# Fitting a nanobody to the acetylase RimI

A tryptophan stands in a loop of the target, ribosomal protein S18 acetylase RimI from Microbacterium, with an arginine right beside it. The site around it mixes greasy helix surfaces with charged side chains. The binder is a nanobody, numbered sequentially along its chain, as is the target.

Target sequence: MSPVLVRAATPDDSRCIANVHVISWRESHAGHVPDALSDLLDVELAASRWAARLRGETPPDAERLGDAWVALRANRIVGFSSAGPARDADLAGKVSELYALYVIAAHHGTGVGAALLDAALGSGAASLWVLADNPRARAFYGKHGFVPDGVTRRDDRWGGPLHEVRLRREDRPRRGQTSPCR

Starting nanobody: QVQLQESGGGLVQAGGSLRLTCALSERPFGAYLLGWFRQPPGKEREFVASLNVYSGKTHYTDSVKGRFTISRDNAENTLYLQMNSLKTEDTAVYYCAAFREPESNSVLPPQYWGQGTQVTVSS

The predicted pose of the binder on its target:
């Protein structure tokens, strides 16, 4: 497998990011999210919004999105992540939040997700929201120190439960902190 | 900031028709799905119909498919629900709602709701 390169996203990445976002979001939530919500996602609209965001042109009432990172293999974007200040009122000003992390299915379990998570959050304390019935995502975040903090949210009005849990991670020691190199 | 107001509810005989209207105070920024929900007596609010503003694609819950039609007037910033062949089971408070595209991991999009309008279908 070609090595992973992770770098900050640029406006020229916007269509590739949008493709990864829409495809991966649908794959991650297949069978759990009503068709009406799934069909809300549109690659052209997402590409336009990502381009505006990466140029610093976020409208005042839009959801704030932080910095974004892309992962490349063989010169193709295979994943992205985004993080910034926590948006939940009880966490505002206290920790970072992972807003998004998506990797195309062919690259799952190959270190891309870990590299994107590290680029977005480093070793810092953070929160995130994940679908309660997404065992793969929950296992991945658990491996990286995230645990449920007891906060959840639900919406049952779509013909089935949309149920998310909040996960949190404490500050971690830097890897290699036990290294003898001085 | 976006306010939604439903109107057009009332009492109607089974088999009859009714048209609900939802006025939006402004075009919701980032809202790409408009929808109708209903709350039958003693039950939770449930999905009825949706219209994707960008694609024009619609979705309906099975119990109303073929009887209800969602549509909008972009110039007047108004959403409609045409309800035909009404049944007593359609009795509920009807709500209009607007949803923005999810911009993150969350499956719960930002949303705005109206106050509701009562529809009563008598036998």
């Amino acid at each position: 497998m070609s090595p992973v390169l992770v770098r900050a996203a640029t406006p020229d990445d916007s269509r590739c990011i949008a493709n990864v976002h829409v495809i991966s979001w649908r794959e991650s939530h297949a069978g759990h999210v009503p068709d009406a919500l799934s069909d809300l996602l549109d690659v052209e609209l997402a590409a336009s919004r990502w381009a505006a965001r990466l140029r610093g042109e976020t409208p005042p009432d839009a959801e704030r999105l932080g910095d974004a990172w892309v992962a490349l293999r063989a010169n193709r974007i295979v994943g992205f992540s985004s993080a910034g200040p926590a948006r939940d009122a009880d966490l505002a000003g206290k920790v970072s939040e992972l807003y998004a992390l998506y990797v195309i299915a062919a690259h799952h379990g190959t270190g891309v997700g870990a590299a994107l998570l590290d680029a977005a959050l480093g070793s810092g304390a953070a929160s995130l929201w994940v679908l309660a019935d997404n065992p793969r995502a929950r296992a991945f975040y658990g491996k990286h120190g995230f645990v449920p903090d007891g906060v959840t949210r639900r919406d049952d009005r779509w013909g089935g439960p949309l149920h998310e849990v909040r996960l949190r991670r404490e500050d971690r020691p830097r890897r290699g902190q036990t290294s003898p190199c001085r | 900031q976006v306010q939604l107001q439903e109107s057009g509810g009332g009492l109607v005989q089974a088999g009859g028709s009714l048209r609900l209207t939802c006025a939006l105070s402004e075009r919701p920024f980032g809202a790409y799905l408009l929808g109708w929900f209903r709350q039958p007596p003693g039950k939770e609010r449930e999905f009825v119909a949706s219209l994707n503003v960008y694609s024009g694609k619609t979705h309906y819950t099975d119990s109303v498919k073929g009887r209800f039609t969602i549509s909008r007037d972009n110039a007047e910033n108004t959403l409609y629900l045409q309800m035909n062949s009404l049944k007593t089971e359609d009795t509920a408070v009807y709500y209009c709602a607007a949803f923005r595209e999810p911009e993150s991991n969350s499956v719960l999009p930002p949303q705005y709701w109206g106050q509701g309008t009562q529809v009563t279908v008598s036998s």

All structures and outcomes here are computer predictions of binding, not measurements.

At the start, the nanobody's framework cradles that pair, target W158 and R157. Its CDR2 loop lies by target D39, and CDR3 reaches across target W25, R49 and Y99 toward E164.

## Trial 1

Problem: What do Y32->M in CDR1 and S50->M in CDR2 do?

Solution: Predicted binding is about the same, and neither mutation is kept. M50 packs against target A36 and W158, where serine only grazed A36. However, M32 gives up the tyrosine's contact with target L45, and binder L33 loses W158. Gains and losses may cancel.

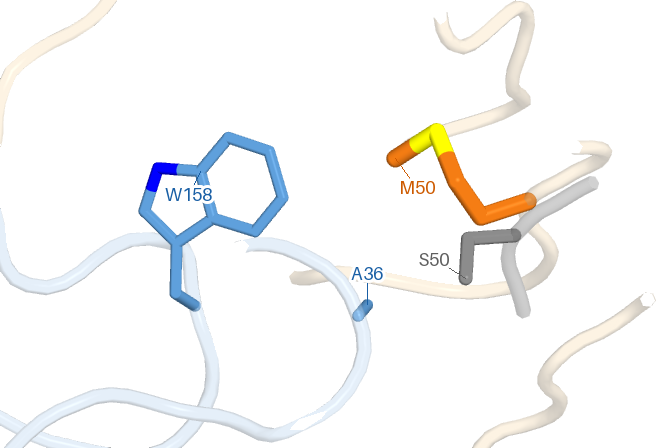
S50->M beside target A36 and W158, with the old side chain gray, the new one orange and target residues blue. The close-ups each come from a single predicted structure, whose polar contacts are dashed; a bond that most other predictions lack is treated as absent in the text.

## Trial 2

Problem: How does the nanobody fare with K57->R in CDR2, plus N105->Y and P109->D in CDR3?

Solution: It ranks lower, and the mutations are dropped. R57 adds a salt bridge to target D42, while D109 trades packing on target L37 for a salt bridge to R153. Y105 moves to target H21, W25 and L41, abandoning the asparagine's hydrogen bonds to the backbone of target Y99 and L101. The new charge pairs may not repay those losses.

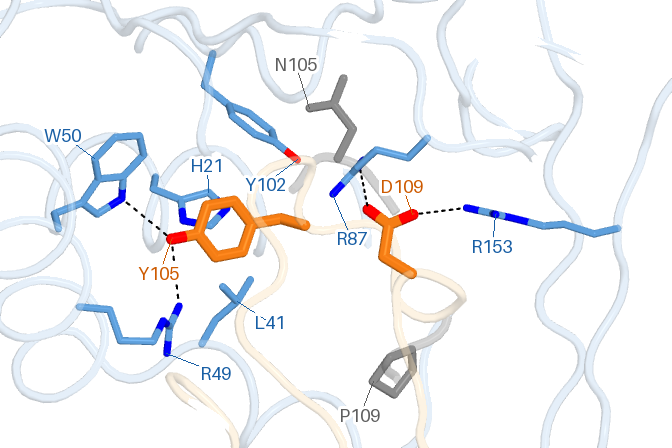
N105->Y and P109->D, with target residues including H21, L41 and R153.

## Trial 3

Problem: What follows from F29->Y in CDR1, with E103->R and V107->R in CDR3?

Solution: The variant comes out behind in the prediction and is discarded. It has no reliable placement, so only the old contacts offer clues. F29 lay against target P59 and D61, E103 paired with target R49, and V107 nestled among target W25, H29, V33, L131 and L162. A long, charged arginine plausibly suits that largely greasy pocket poorly, though no mutation is tested alone.

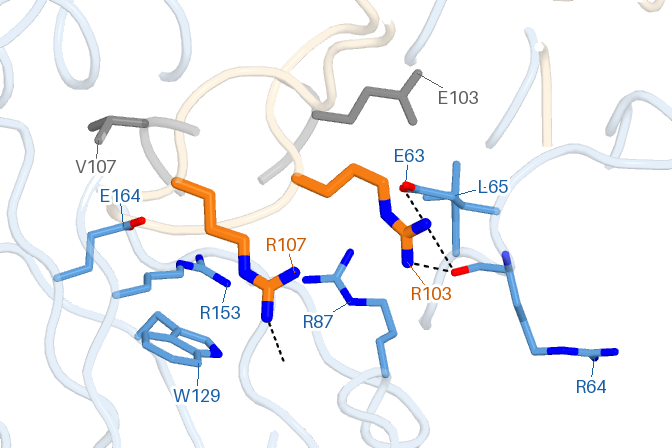
V107->R and E103->R, with target residues including E63, R87, W129 and E164.

## Trial 4

Problem: What happens when CDR2 takes Y54->E and K57->S?

Solution: The ranking hardly moves, so the starting design stays. Y54's packing on target D42 and K57's salt bridge to target D39 give way to glancing contacts. Binder A31, E101 and P109 pick up target L45, A46 and L40, respectively. The salt bridge appears dispensable, at least with this compensation.

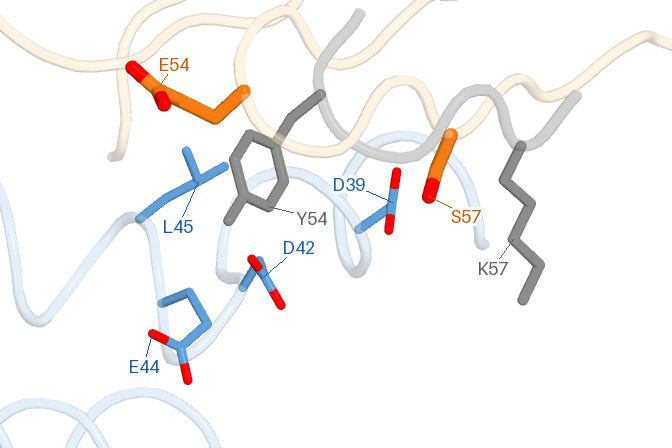
Y54->E and K57->S near target D39, D42, E44 and L45.

## Trial 5

Problem: What is the effect of L108->R in CDR3?

Solution: The prediction is essentially level, and leucine stays. It packs against target R153, D155, L162 and E164. Arginine retains only R153 and brings positive charge near both that residue and target R157. This looks unfavorable, so the contacts do not readily explain the tie.

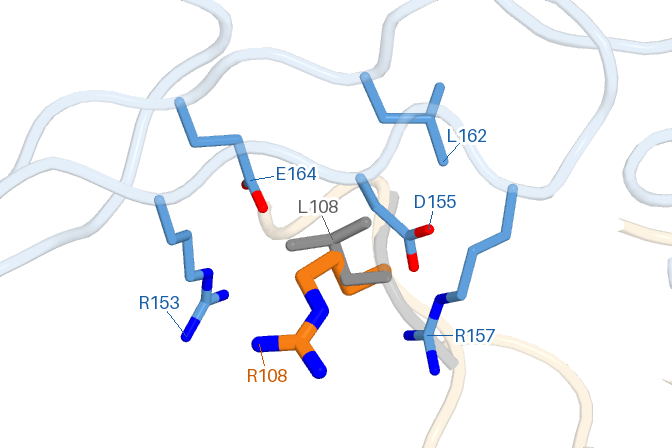
L108->R among target R153, D155, R157, L162 and E164.

## Trial 6

Problem: Where does F29->Y in CDR1 lead when combined with F99->Y and L108->D in CDR3?

Solution: Predicted binding is weaker, with no dependable pose, and the set is rejected. Binder F99 had rested on target W158, and L108 beside target D155 and E164, which could repel an aspartate. F29->Y also appeared in trial 3, making it a suspect, but it is never isolated.

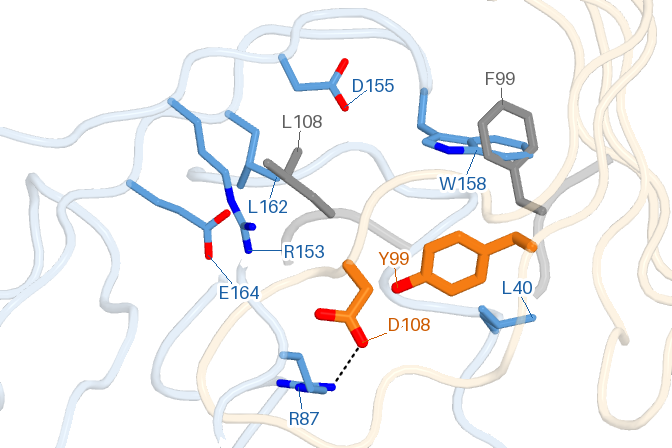
L108->D and F99->Y, with target residues including D155, W158, L162 and E164.

## Trial 7

Problem: What does N52->W do in CDR2?

Solution: This design ranks lower and is set aside, the model finding no convincing way to dock it. N52 hydrogen-bonds to the backbone of target D39. A bulky tryptophan probably cannot reproduce that close fit against the helix.

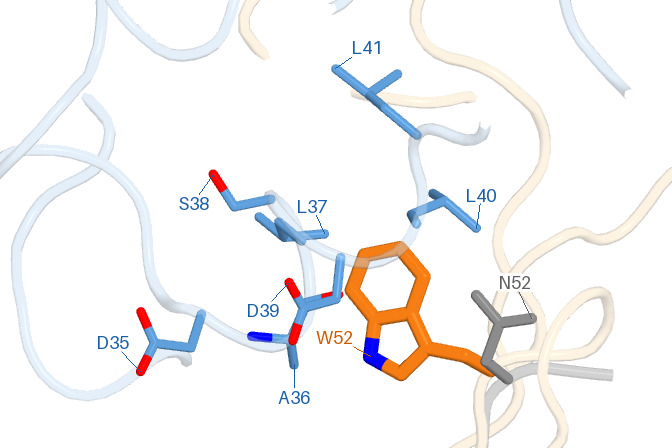
N52->W laid onto the earlier design's pose, beside target residues D35 through L41.

## Trial 8

Problem: How does CDR3 respond to E101->L, E103->L and S104->T?

Solution: The modelled interface improves, and all three mutations carry forward. Both glutamates had formed salt bridges with target R49. Now binder L101 packs against target L40, L41, L45 and A46, and L103 against target H21, R49, W50 and L65. T104 keeps serine's contact with target Y99. Burying greasy surface seems worth more here than pairing charges, although the credit belongs to the set.

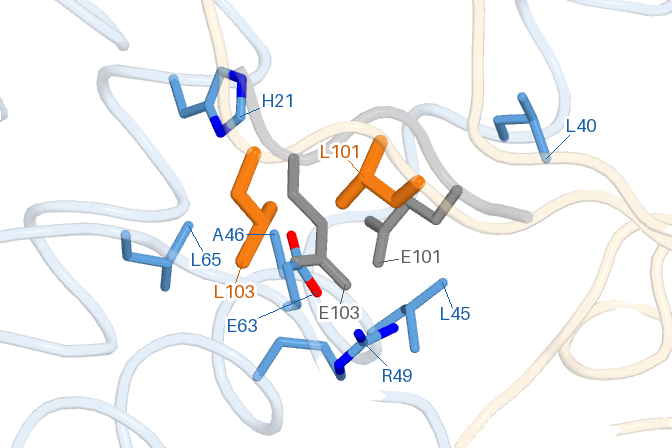
E103->L and E101->L, with target residues including H21, L40, L45, R49 and L65.

## Trial 9

Problem: What comes of L33->G in CDR1?

Solution: It falls behind the best design so far in the prediction, so leucine remains. L33 packs against target A36 and W158, whereas glycine only brushes target L40. Contact with target L45 passes from binder A31 to Y32, but nothing appears to replace the lost packing.

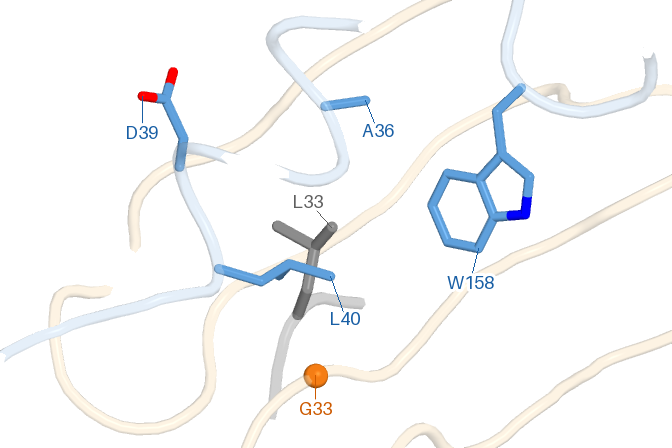
L33->G near target A36, D39, L40 and W158.

## Trial 10

Problem: What about V53->L in CDR2 together with P110->I in CDR3?

Solution: Predicted binding is stronger, making this the best design so far. The contacts do not explain why. Position 53 has no consistent target contact before or after, I110 merely skims target E63, and binder L101 loses target A46. An indirect effect on loop shape is possible.

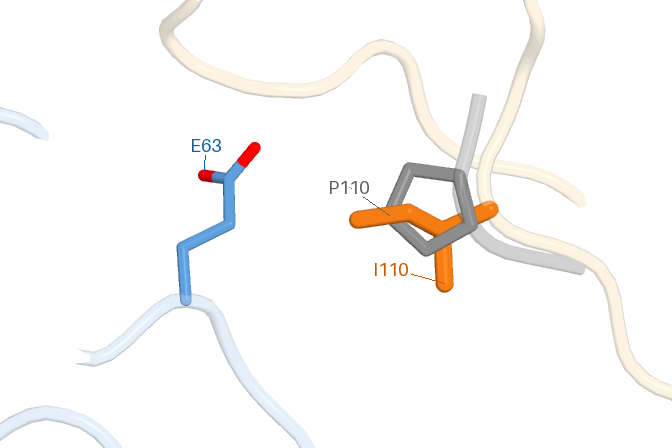
P110->I beside target E63.

## Trial 11

Problem: How do N105->V and L108->Q play out in CDR3?

Solution: The modelled interface deteriorates, and neither is adopted. V105 keeps the backbone pairing with target Y99 and gains packing on Y102, but loses asparagine's hydrogen bonds to target Y141 and the L101 backbone. Q108 exchanges packing on target L162 and E164 for a hydrogen bond to the L162 backbone. Since position 108 tolerated arginine, losing N105 is the likelier cause.

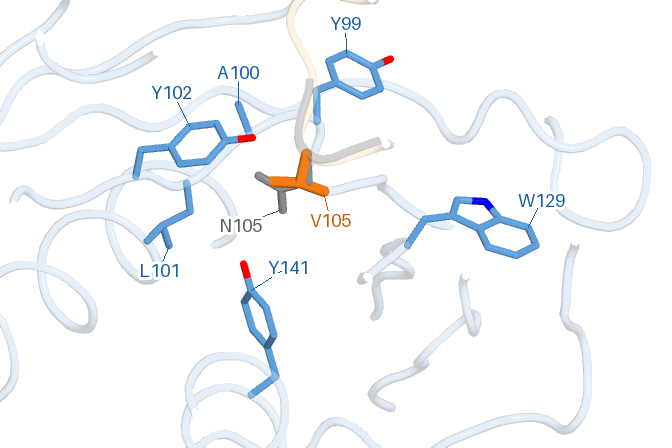
N105->V, with target residues including Y99, A100, L101, Y102 and Y141.

## Trial 12

Problem: What results from P102->F and Q111->E in CDR3?

Solution: The pair ranks lower and is left out. F102 packs against target E63 and R87, where proline made only light contacts. E111 turns a hydrogen bond with target R157 into a salt bridge, but sits near the like-charged target D155. Framework residues R45 and W113 of the binder both lose R157, which may outweigh the gains.

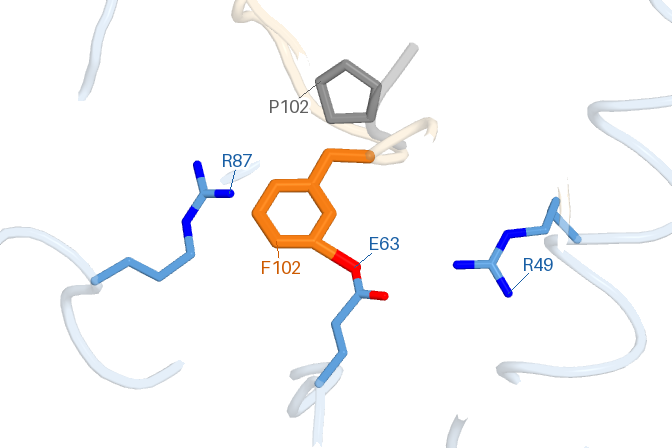
P102->F near target R49, E63 and R87.

## Trial 13

Problem: What does L33->G in CDR1 do on the present best design so far?

Solution: It comes out far ahead in the prediction and is kept. Leucine's packing on target A36, L40 and W158 disappears, and binder Q111 loses its hydrogen bond to target R157. This time, however, binder F47 gains target A36, and F99 gains target L37 and L40. Removing the side chain apparently lets these rings settle against the helix. The background differs from trial 9 only by V53->L and P110->I, so the value of glycine depends on context.

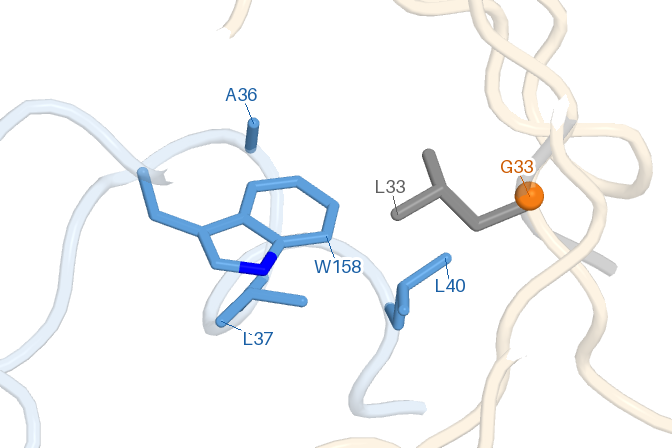
L33->G near target A36, L37, L40 and W158.

## Trial 14

Problem: What changes with R100->D, L103->Q and T104->L in CDR3?

Solution: Predicted binding is much weaker, and the mutations are discarded. D100 replaces a repulsion from target R49 with a salt bridge, but approaches the like-charged target E63. L104 adds packing on target L65 and A100. Q103 turns to target R87, leaving H21, R49, W50 and L65, while binder L101 loses target L37 and its backbone bond to R49. Unseating these leucines probably costs more than the additions return.

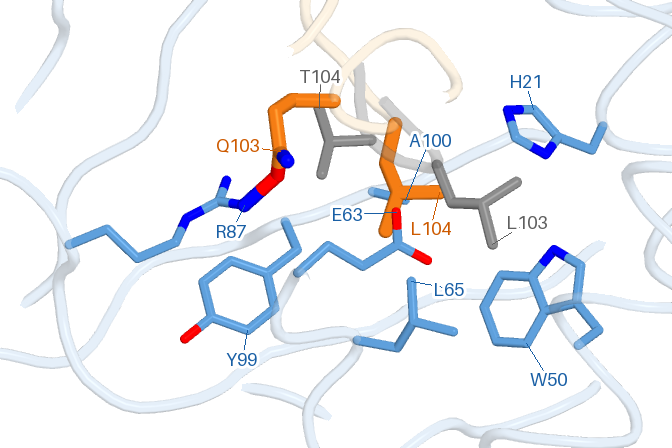
T104->L and L103->Q, with target residues including H21, W50, L65, R87 and Y99.

## Trial 15

Problem: How does CDR2 take to N52->K and Y54->W?

Solution: The variant is behind in the prediction and goes no further. K52 preserves the hydrogen bond to the backbone of target D39 and adds packing on D39 and L40. W54 holds target L45 but loses the tyrosine's contact with D42. These modest shifts leave the cause unclear, though extra bulk at position 52 would also fit trial 7.

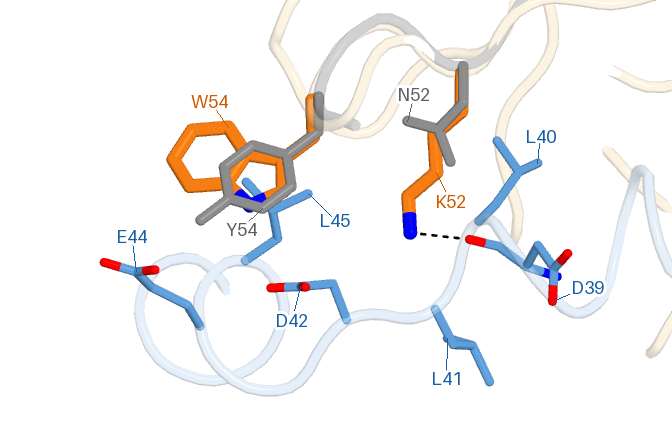
N52->K and Y54->W, with target residues including D39, L40, D42 and L45.

## Trial 16

Problem: What do S106->T and P109->I bring to CDR3?

Solution: The modelled interface deteriorates sharply, and both are rejected. Their own partners are unchanged: target R153 and E164 for position 106, and target L37 and W158 for position 109. Yet binder L101, V107 and L108 lose target L40, W25 and L162, respectively. Added branching, or the loss of proline's rigidity, may distort the loop.

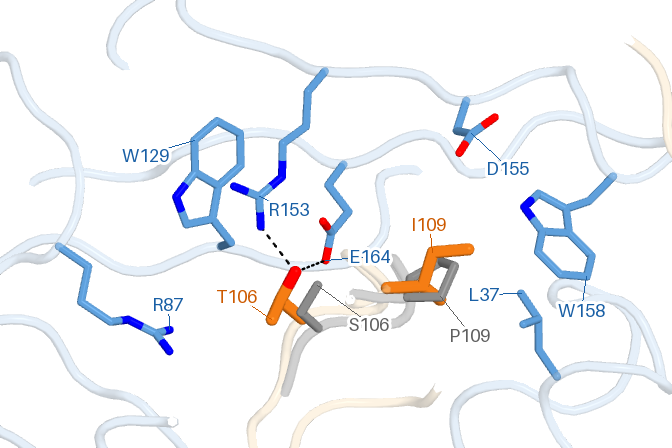
P109->I and S106->T, with target residues including L37, R153, W158 and E164.

## What the target wants

The best design overall comes from trial 13 and carries L33->G, V53->L, E101->L, E103->L, S104->T and P110->I. Its predicted binding is far stronger than the start's, and its modelled pose is confident.

Final nanobody: QVQLQESGGGLVQAGGSLRLTCALSERPFGAYGLGWFRQPPGKEREFVASLNLYSGKTHYTDSVKGRFTISRDNAENTLYLQMNSLKTEDTAVYYCAAFRLPLTNSVLPIQYWGQGTQVTVSS

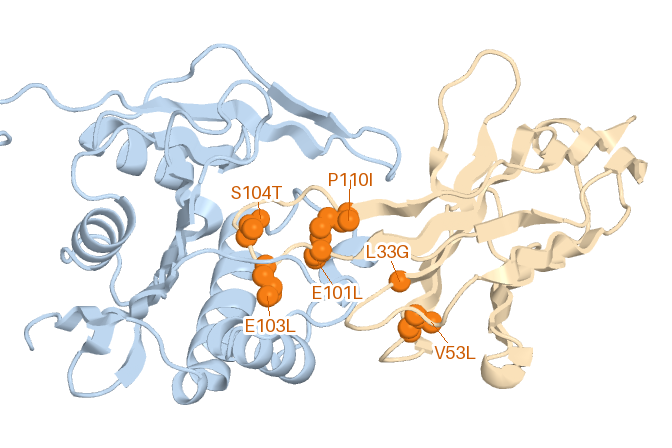
The whole final complex, with the target pale blue, the binder pale orange and side chains that differ from the start as orange spheres.

The predictions favor a greasy CDR3 face: binder L101 against target W25, L37, L40 and L41, L103 against target H21, W50 and L65, and V107 beside target W25, V33 and L162. Binder aromatics F37, F47, F99 and W113 gather around target R157 and W158. Glycine at binder position 33 is favored only with L53 and I110 present.

Compact polar residues appear to anchor the fit: binder N52 at the backbone of target D39, N105 at target Y99, L101 and Y141, and S106 at target R153 and E164. Binder positions 32, 50, 54, 57 and 108 seem more tolerant.

The predictions argue against bulk at binder position 52 and, from combined mutations only, against arginine at 107 or replacing N105, S106 and P109. They also discourage trading snug packing for charge pairs, since no variant that adds a salt bridge ranks higher.